The target is an archaeal DUF2007 domain-containing protein, possibly just one domain of it.

Target sequence: MRRIGGGGSTPSISIGGRPPRSRRGDSSAMEVILFVERASADKLKEILLKDDLVSRANVLFKDAKPLEKEGYYVRILGSEEQCRKALELARDLAEEVSGEERERVLKLLRSEDEEMLSGFSGVFQ

Starting minibinder: QFLIFLMYLRSKRHLKEKIKKARKELRKNGSPKEQFEEVIRYLIQFMRRAKEVLKDEKYAKYRKKALKDKKEMKKLFKEFMKEFKKAKKKQ

Predicted complex (target, then binder):
Amino acid sequence: MRRIGGGGSTPSISIGGRPPRSRRGDSSAMEVILFVERASADKLKEILLKDDLVSRANVLFKDAKPLEKEGYYVRILGSEEQCRKALELARDLAEEVSGEERERVLKLLRSEDEEMLSGFSGVFQ
Amino acid sequence: QFLIFLMYLRSKRHLKEKIKKARKELRKNGSPKEQFEEVIRYLIQFMRRAKEVLKDEKYAKYRKKALKDKKEMKKLFKEFMKEFKKAKKKQ
């Protein structure tokens, strides 16, 4: 911990699809992004949904066409155990997305999430 | 495909579970920020799944159920928001 107290930078949290960050023990959410080619996407969906542990995580398939790729990005949001198991199950079907590509995918999802919440906006008034 | 409907059903269940957990945590800690963010992510997931079901003619027979479920989840989320706002005021 570099800074004491909560001064300095504000944690970037929370608006519609913002990536979680603070971390705390195993109960904190983790967020993994995968890419799966279209030919393998249905198989990956079945494998993840059939697994007792991973199916309890938040799993989203997003068509990758807006980023000009053929296939799906898959966001898995869950415990460390759930995310690790999802990576194991997906090993031969999909690749983990990291770095700048991960950030572009998260930005896209956040934008779509905000639009969706805007349509649900009566709830926030 | 029936897989979309299964993912929809799971997203509904998970949203209910996350709201229940978040309400319990708000009573314990009174520090709502992380709980709010988690509930919002699962609400968005549920809404995306519901949209897929409502758009797809293969699932037309579930359309009435999906609309009813959206109303139910909106009610639960409103109840959570009342508790969240109270907890936030204490901070």

All structures and binding effects described here are computed; none comes from an experiment.

The first step is I40K, in the binder's second helix, where I40 rests against the target's F124. The predicted verdict: inconsequential, so the starting design stays the incumbent. The binder shifts, and K40 lies against target L117. Lysine's long hydrocarbon stem can probably stand in for isoleucine here.

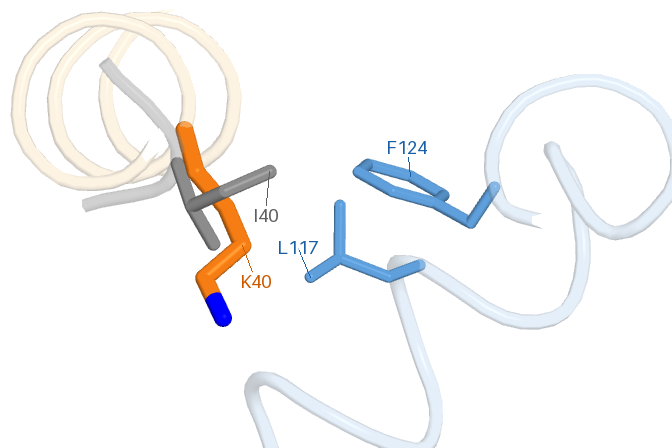
I40K with target L117 and F124, the old side chain in gray, the new in orange and the target's residues in blue. Only one of the repeated predictions is pictured each time, with dashes for its possible hydrogen bonds; the description keeps to bonds found in a majority of the models.

Next comes Q45W. The binder's Q45 touches target N58 and hydrogen-bonds to the backbone of V59. In the prediction, the change seems to hurt, and it is dropped. The variant cannot be placed reliably on the target; a bulky indole probably cannot reproduce the amide's bond to that strand.

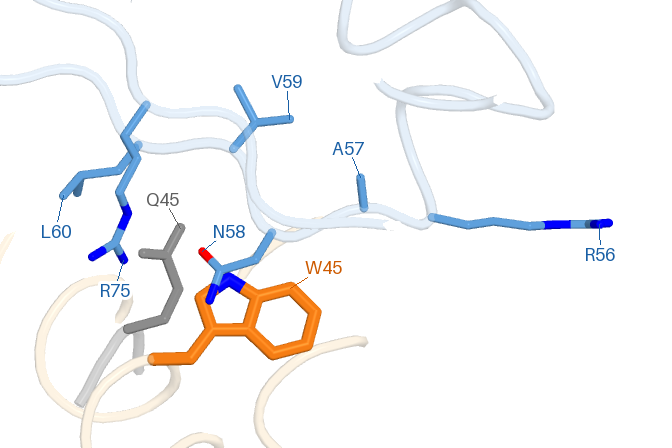
Q45W beside target N58, V59 and L60.

I44Y alters a second-helix residue that sits against the target's D113 and L117. With this swap, predicted affinity falls sharply, and the incumbent stands. No dependable bound arrangement emerges, suggesting that tyrosine's ring is too large for the space beside the target helix.

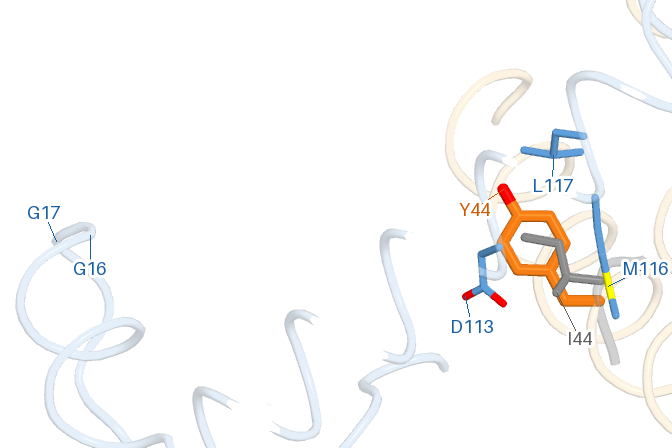
I44Y near target D113, M116 and L117.

I44V+Q45E changes both that isoleucine and the glutamine bonded to target V59. The pair is a large predicted loss for binding and is discarded. Its placement is uncertain. Valine offers less packing surface, and glutamate cannot donate a hydrogen bond as glutamine can, but either could be responsible.

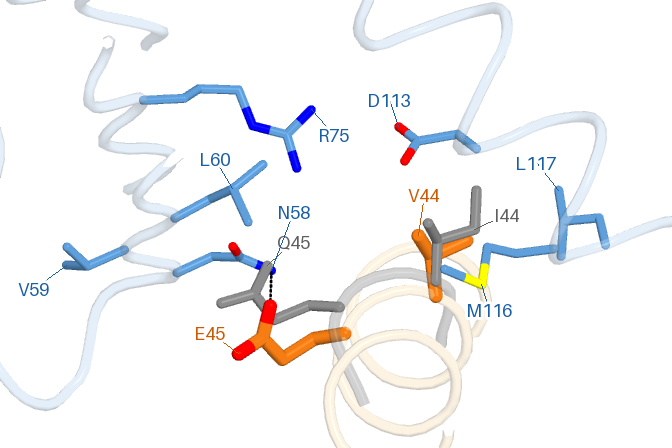
I44V+Q45E with target N58, V59, D113 and L117.

I44W+K74A replaces I44 along with the third helix's K74, which leans on target F120. With both present, the binder's hold is expected to loosen greatly, so neither is kept. No trustworthy complex results. Tryptophan may crowd the site as tyrosine seemed to, though the shortened lysine could contribute.

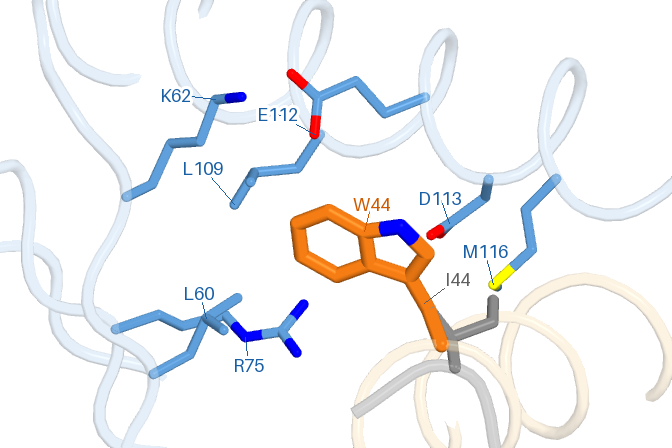
I44W among target L60, E112, D113 and M116.

F77Y adds a hydroxyl to a third-helix ring touching the target's V123 and F124. The computed verdict is no real difference, and the incumbent stays. The binder repositions: Y77 meets target F120, binder M7 reaches target K45, and binder I40 leaves target F124. These exchanges may roughly cancel.

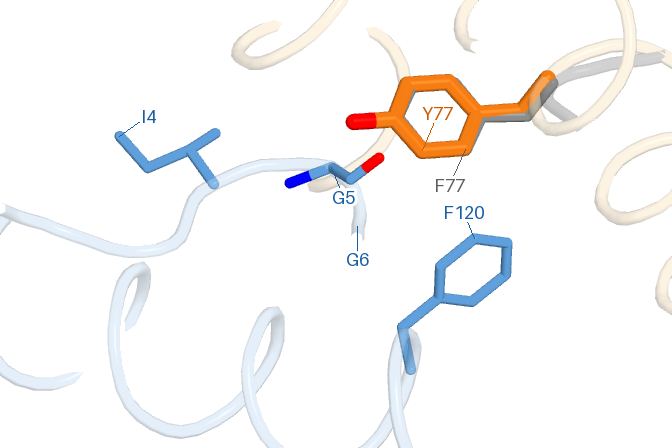
F77Y with target F120, I4, G5 and G6, the old binder laid onto the new pose.

L43N+K74S changes two binder residues that both contact target F120. The pair seems to hurt predicted binding and is set aside. The variant finds no well-defined position. Small polar side chains are probably poor partners for a phenyl ring, though the two effects cannot be separated.

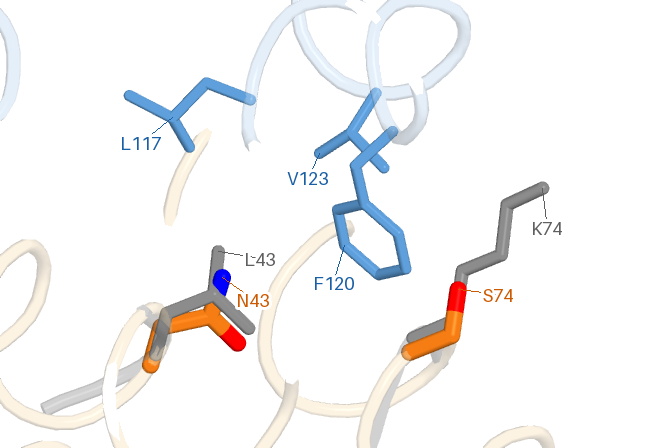
L43N+K74S near target L117, F120 and V123, the variant laid onto the earlier design's pose.

I44H+M47T replaces the binder's I44 and M47, the latter lying against target M116 and F120. With these swaps, modelled affinity drops steeply, and neither is retained. How the variant would sit is unclear. Both make a hydrophobic face more polar, which plausibly weakens its fit to the target helix.

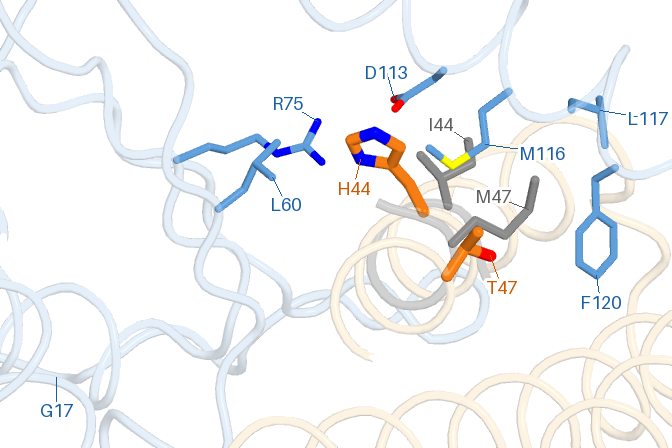
I44H+M47T with target D113, M116, L117 and F120.

H14N moves to the binder's first helix, where H14 touches target R56. It is a large predicted gain for binding and becomes the incumbent. N14 keeps that contact and hydrogen-bonds to the backbone of target S55. Binder R13 also bonds to S55, and binder L3 reaches target D42, while binder R49 loses its bond to target V59. The compact amide probably lets the helix settle where these new hydrogen bonds can form.

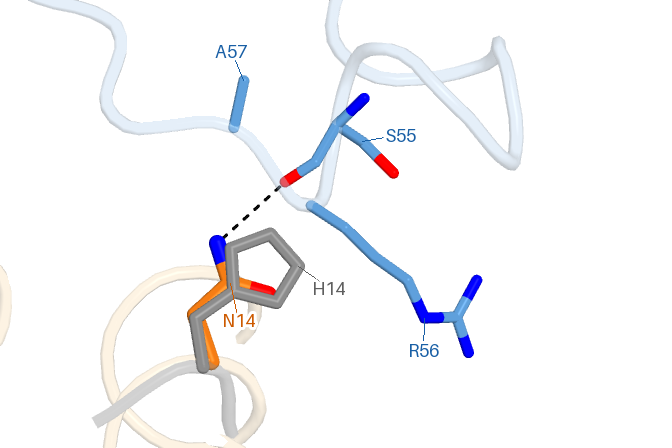
H14N beside target S55, R56 and A57.

L6M changes a first-helix residue that only grazes target L49. With methionine there, the binder's grip is predicted to hold, and the incumbent is unchanged. M6 is just as peripheral, so exchanging these hydrophobic side chains likely matters little.

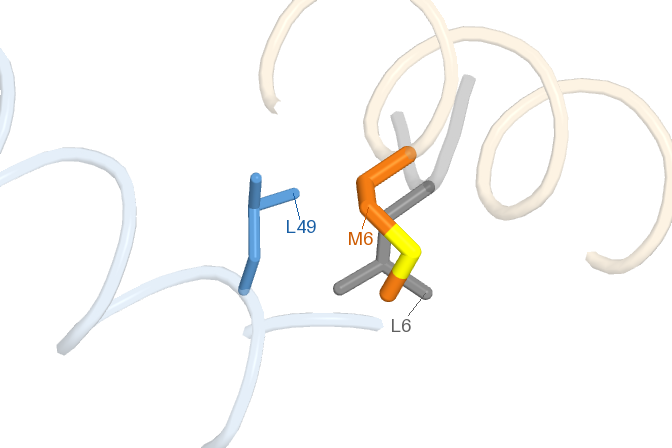
L6M near target L49.

In R41F, the outgoing second-helix arginine lies against target L77, and its backbone hydrogen-bonds to target N58. The predicted verdict is strongly detrimental, and the swap is rejected. The binder shifts, with F41 against the target's G17 through P20, while binder R10 loses target L49 and binder L3 loses target D42. The ring appears to favor a position that costs the first helix some anchoring, despite new contacts elsewhere.

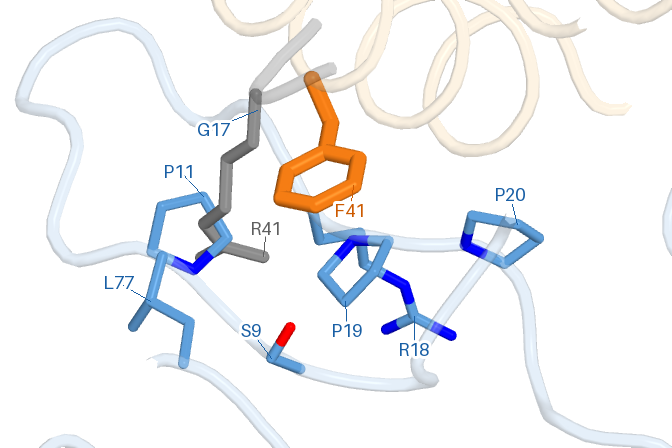
R41F with target G17, R18, P19, P20 and L77.

R41F+I44V pairs that swap with a trim of I44, which in the incumbent touches target D113, M116 and L117. The combination seems to hurt predicted binding badly and is dropped. F41 reaches target G17, P20, N58 and L77, and V44 loses M116. The same first-helix contacts disappear, so R41F could account for the loss by itself.

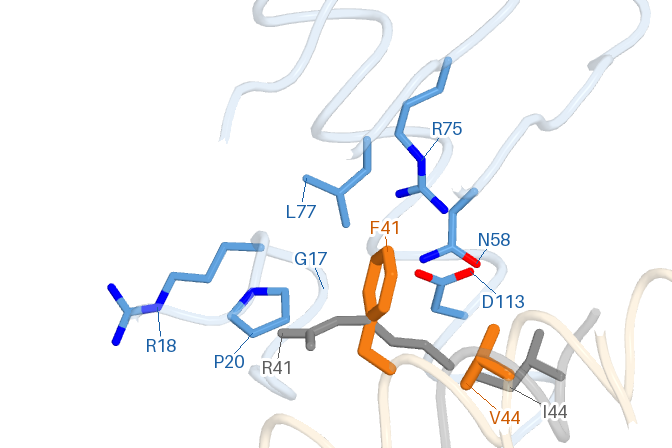
R41F+I44V with target G17, P20, N58, L77 and D113.

R48S shortens a binder arginine that lies along target L60 and M116 and forms a salt bridge with D113. With serine, computed affinity falls, and the arginine stays. S48 only brushes M116. The position apparently needs length for packing, positive charge for the acidic target helix, or both.

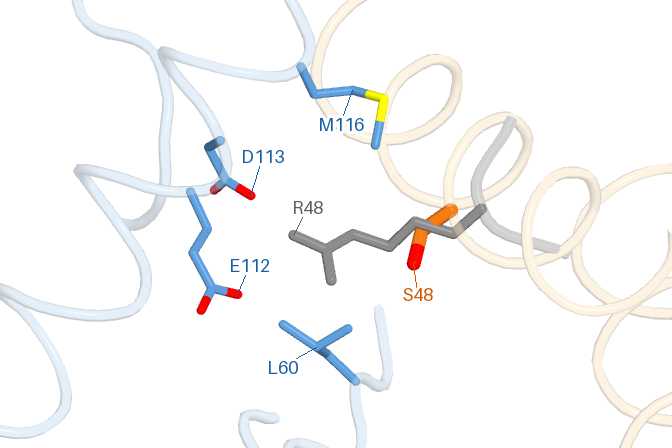
R48S with target L60, E112, D113 and M116.

Y42F+I44V trims the binder's I44 and Y42. The tyrosine rests on target A57 and N58 and hydrogen-bonds to the backbones of R56 and N58. The pair is a predicted loss for binding and is not adopted. Both new residues keep their packing partners, but F42 makes neither hydrogen bond. The missing hydroxyl or valine's smaller volume could be the cause.

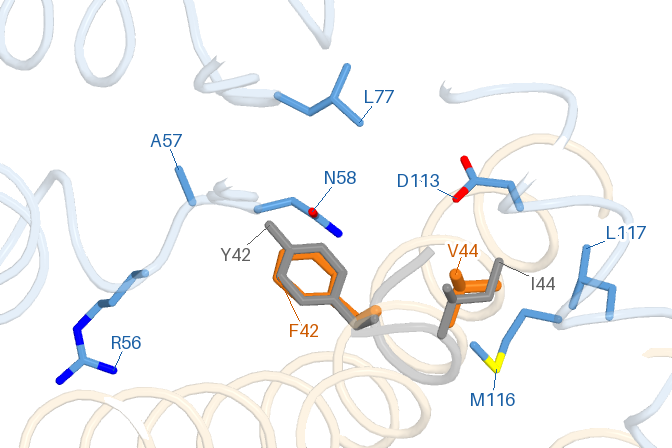
Y42F+I44V with target R56, N58, D113, M116 and L117.

K74L replaces the binder lysine now touching target V123 and F124. With leucine present, binding is expected to hold steady, leaving the incumbent in place. L74 contacts target F120 and V123, which suggests that hydrocarbon surface matters more here than charge.

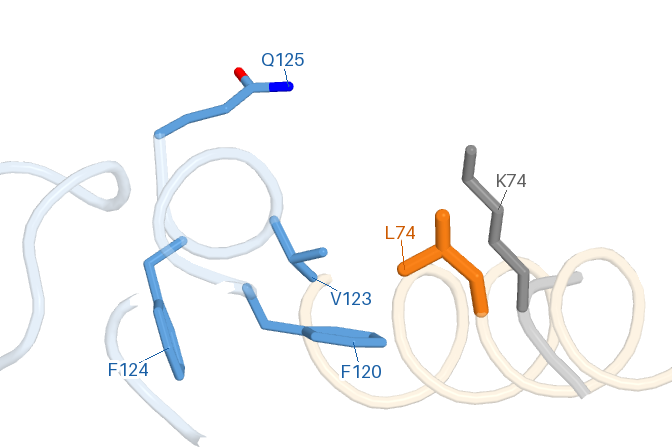
K74L beside target F120, V123 and F124.

E17R reverses the charge of a first-helix glutamate that forms a salt bridge with target R56. The modelled verdict is severely detrimental, so E17 stays. R17 puts a positive charge beside R56, and binder R13 loses its contact with R56 and its bond to the target's S55 backbone. Repulsion replacing attraction is the likely reason.

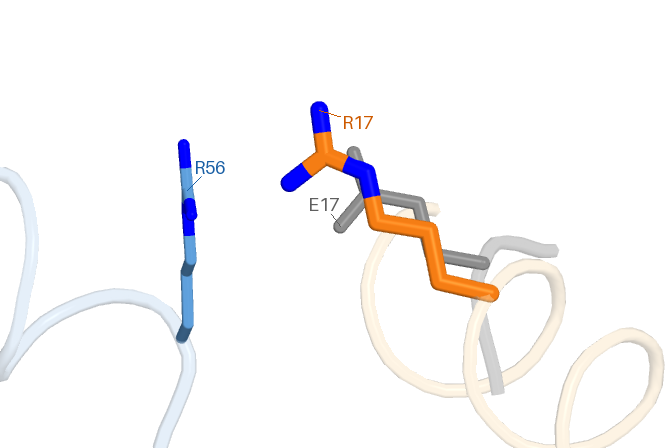
E17R next to target R56.

R10N+K33E alters the binder's R10, which touches target L49 and bonds to its backbone, and K33, which touches target I13. The pair seems to help predicted binding and becomes the incumbent. N10 still touches L49 but bonds to the backbone of target S55. E33 has no lasting target contact, and binder M7 leaves L49. Another short amide at S55 is a plausible benefit, but neither swap is tested alone.

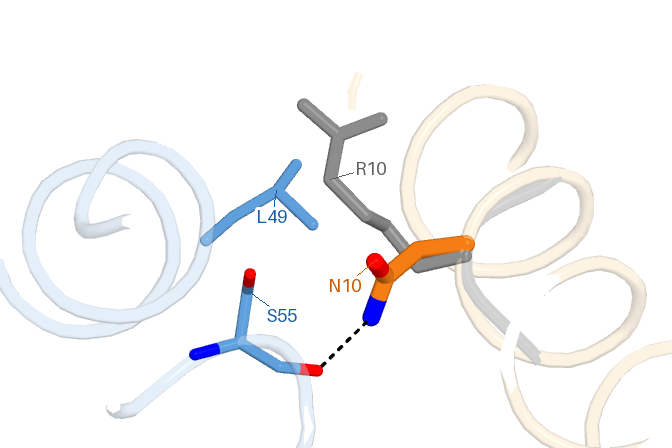
R10N with target L49 and S55.

K70Q changes a third-helix residue with no persistent target contact. With this swap, predicted affinity stays about where it was, and the incumbent remains. The binder shifts, but Q70 also stays clear of the target, which probably explains the indifference.

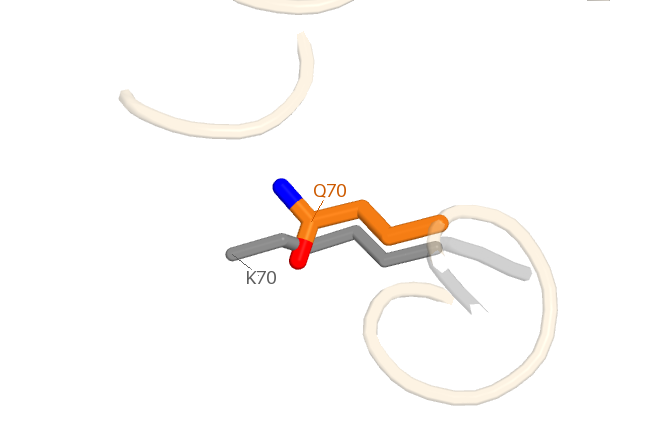
K70Q, with no target residue close enough to be drawn.

E25A+Y42F replaces the binder's E25, which has no regular target partner, and Y42, bonded to the target's R56 and N58 backbones. The pair is predicted to be binding-neutral and is not carried forward. A25 stays off the interface, while F42 keeps its packing on target A57 and N58 without the hydrogen bonds. The hydroxyl thus looks dispensable, pointing toward I44V in the earlier Y42F+I44V loss, although the background has since changed.

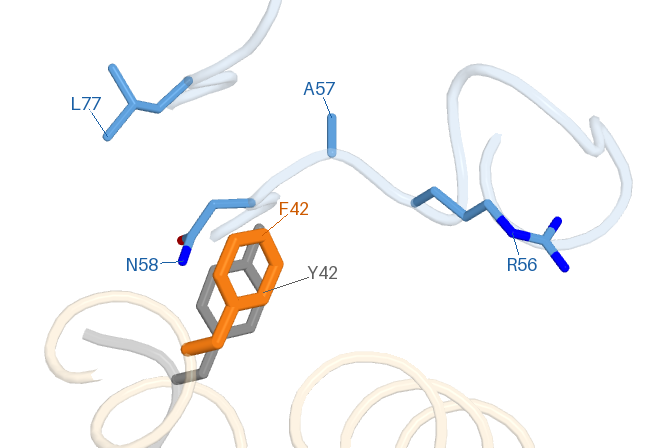
Y42F with target R56, A57, N58 and L77.

The best design carries H14N+R10N+K33E. It is predicted to bind far better than the starting design, and its interface is modelled with confidence.

Final sequence: QFLIFLMYLNSKRNLKEKIKKARKELRKNGSPEEQFEEVIRYLIQFMRRAKEVLKDEKYAKYRKKALKDKKEMKKLFKEFMKEFKKAKKKQ

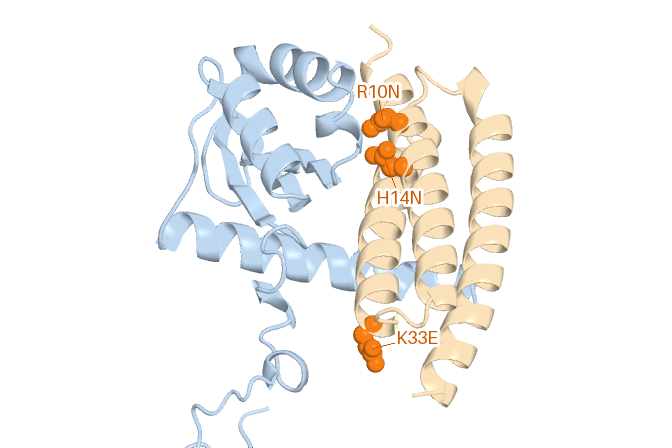
The final complex, with the target pale blue, the binder pale orange and the side chains that differ from the start as orange spheres.

On the binder's first helix, the predictions favor short amides that hydrogen-bond to the target's S55 backbone, clearly at position 14 and tentatively at 10. They also favor glutamate at 17 opposite target R56, where a positive charge should be avoided.

On the second helix, they favor isoleucine at 44 against target D113, M116 and L117; every variant with a ring or a valine there fares worse, though only tyrosine is tested alone. Binder L43 and M47 probably need to stay hydrophobic against target F120. The preferred residues along the target's strands are R41, Q45 and a ring at 42, with or without its hydroxyl, while R48 supplies a long, positive side chain for target E112 and D113. Binder positions 6, 40, 70, 74 and 77 tolerate the single swaps tried, but the predictions argue against phenylalanine at 41, tryptophan at 45 and serine at 48.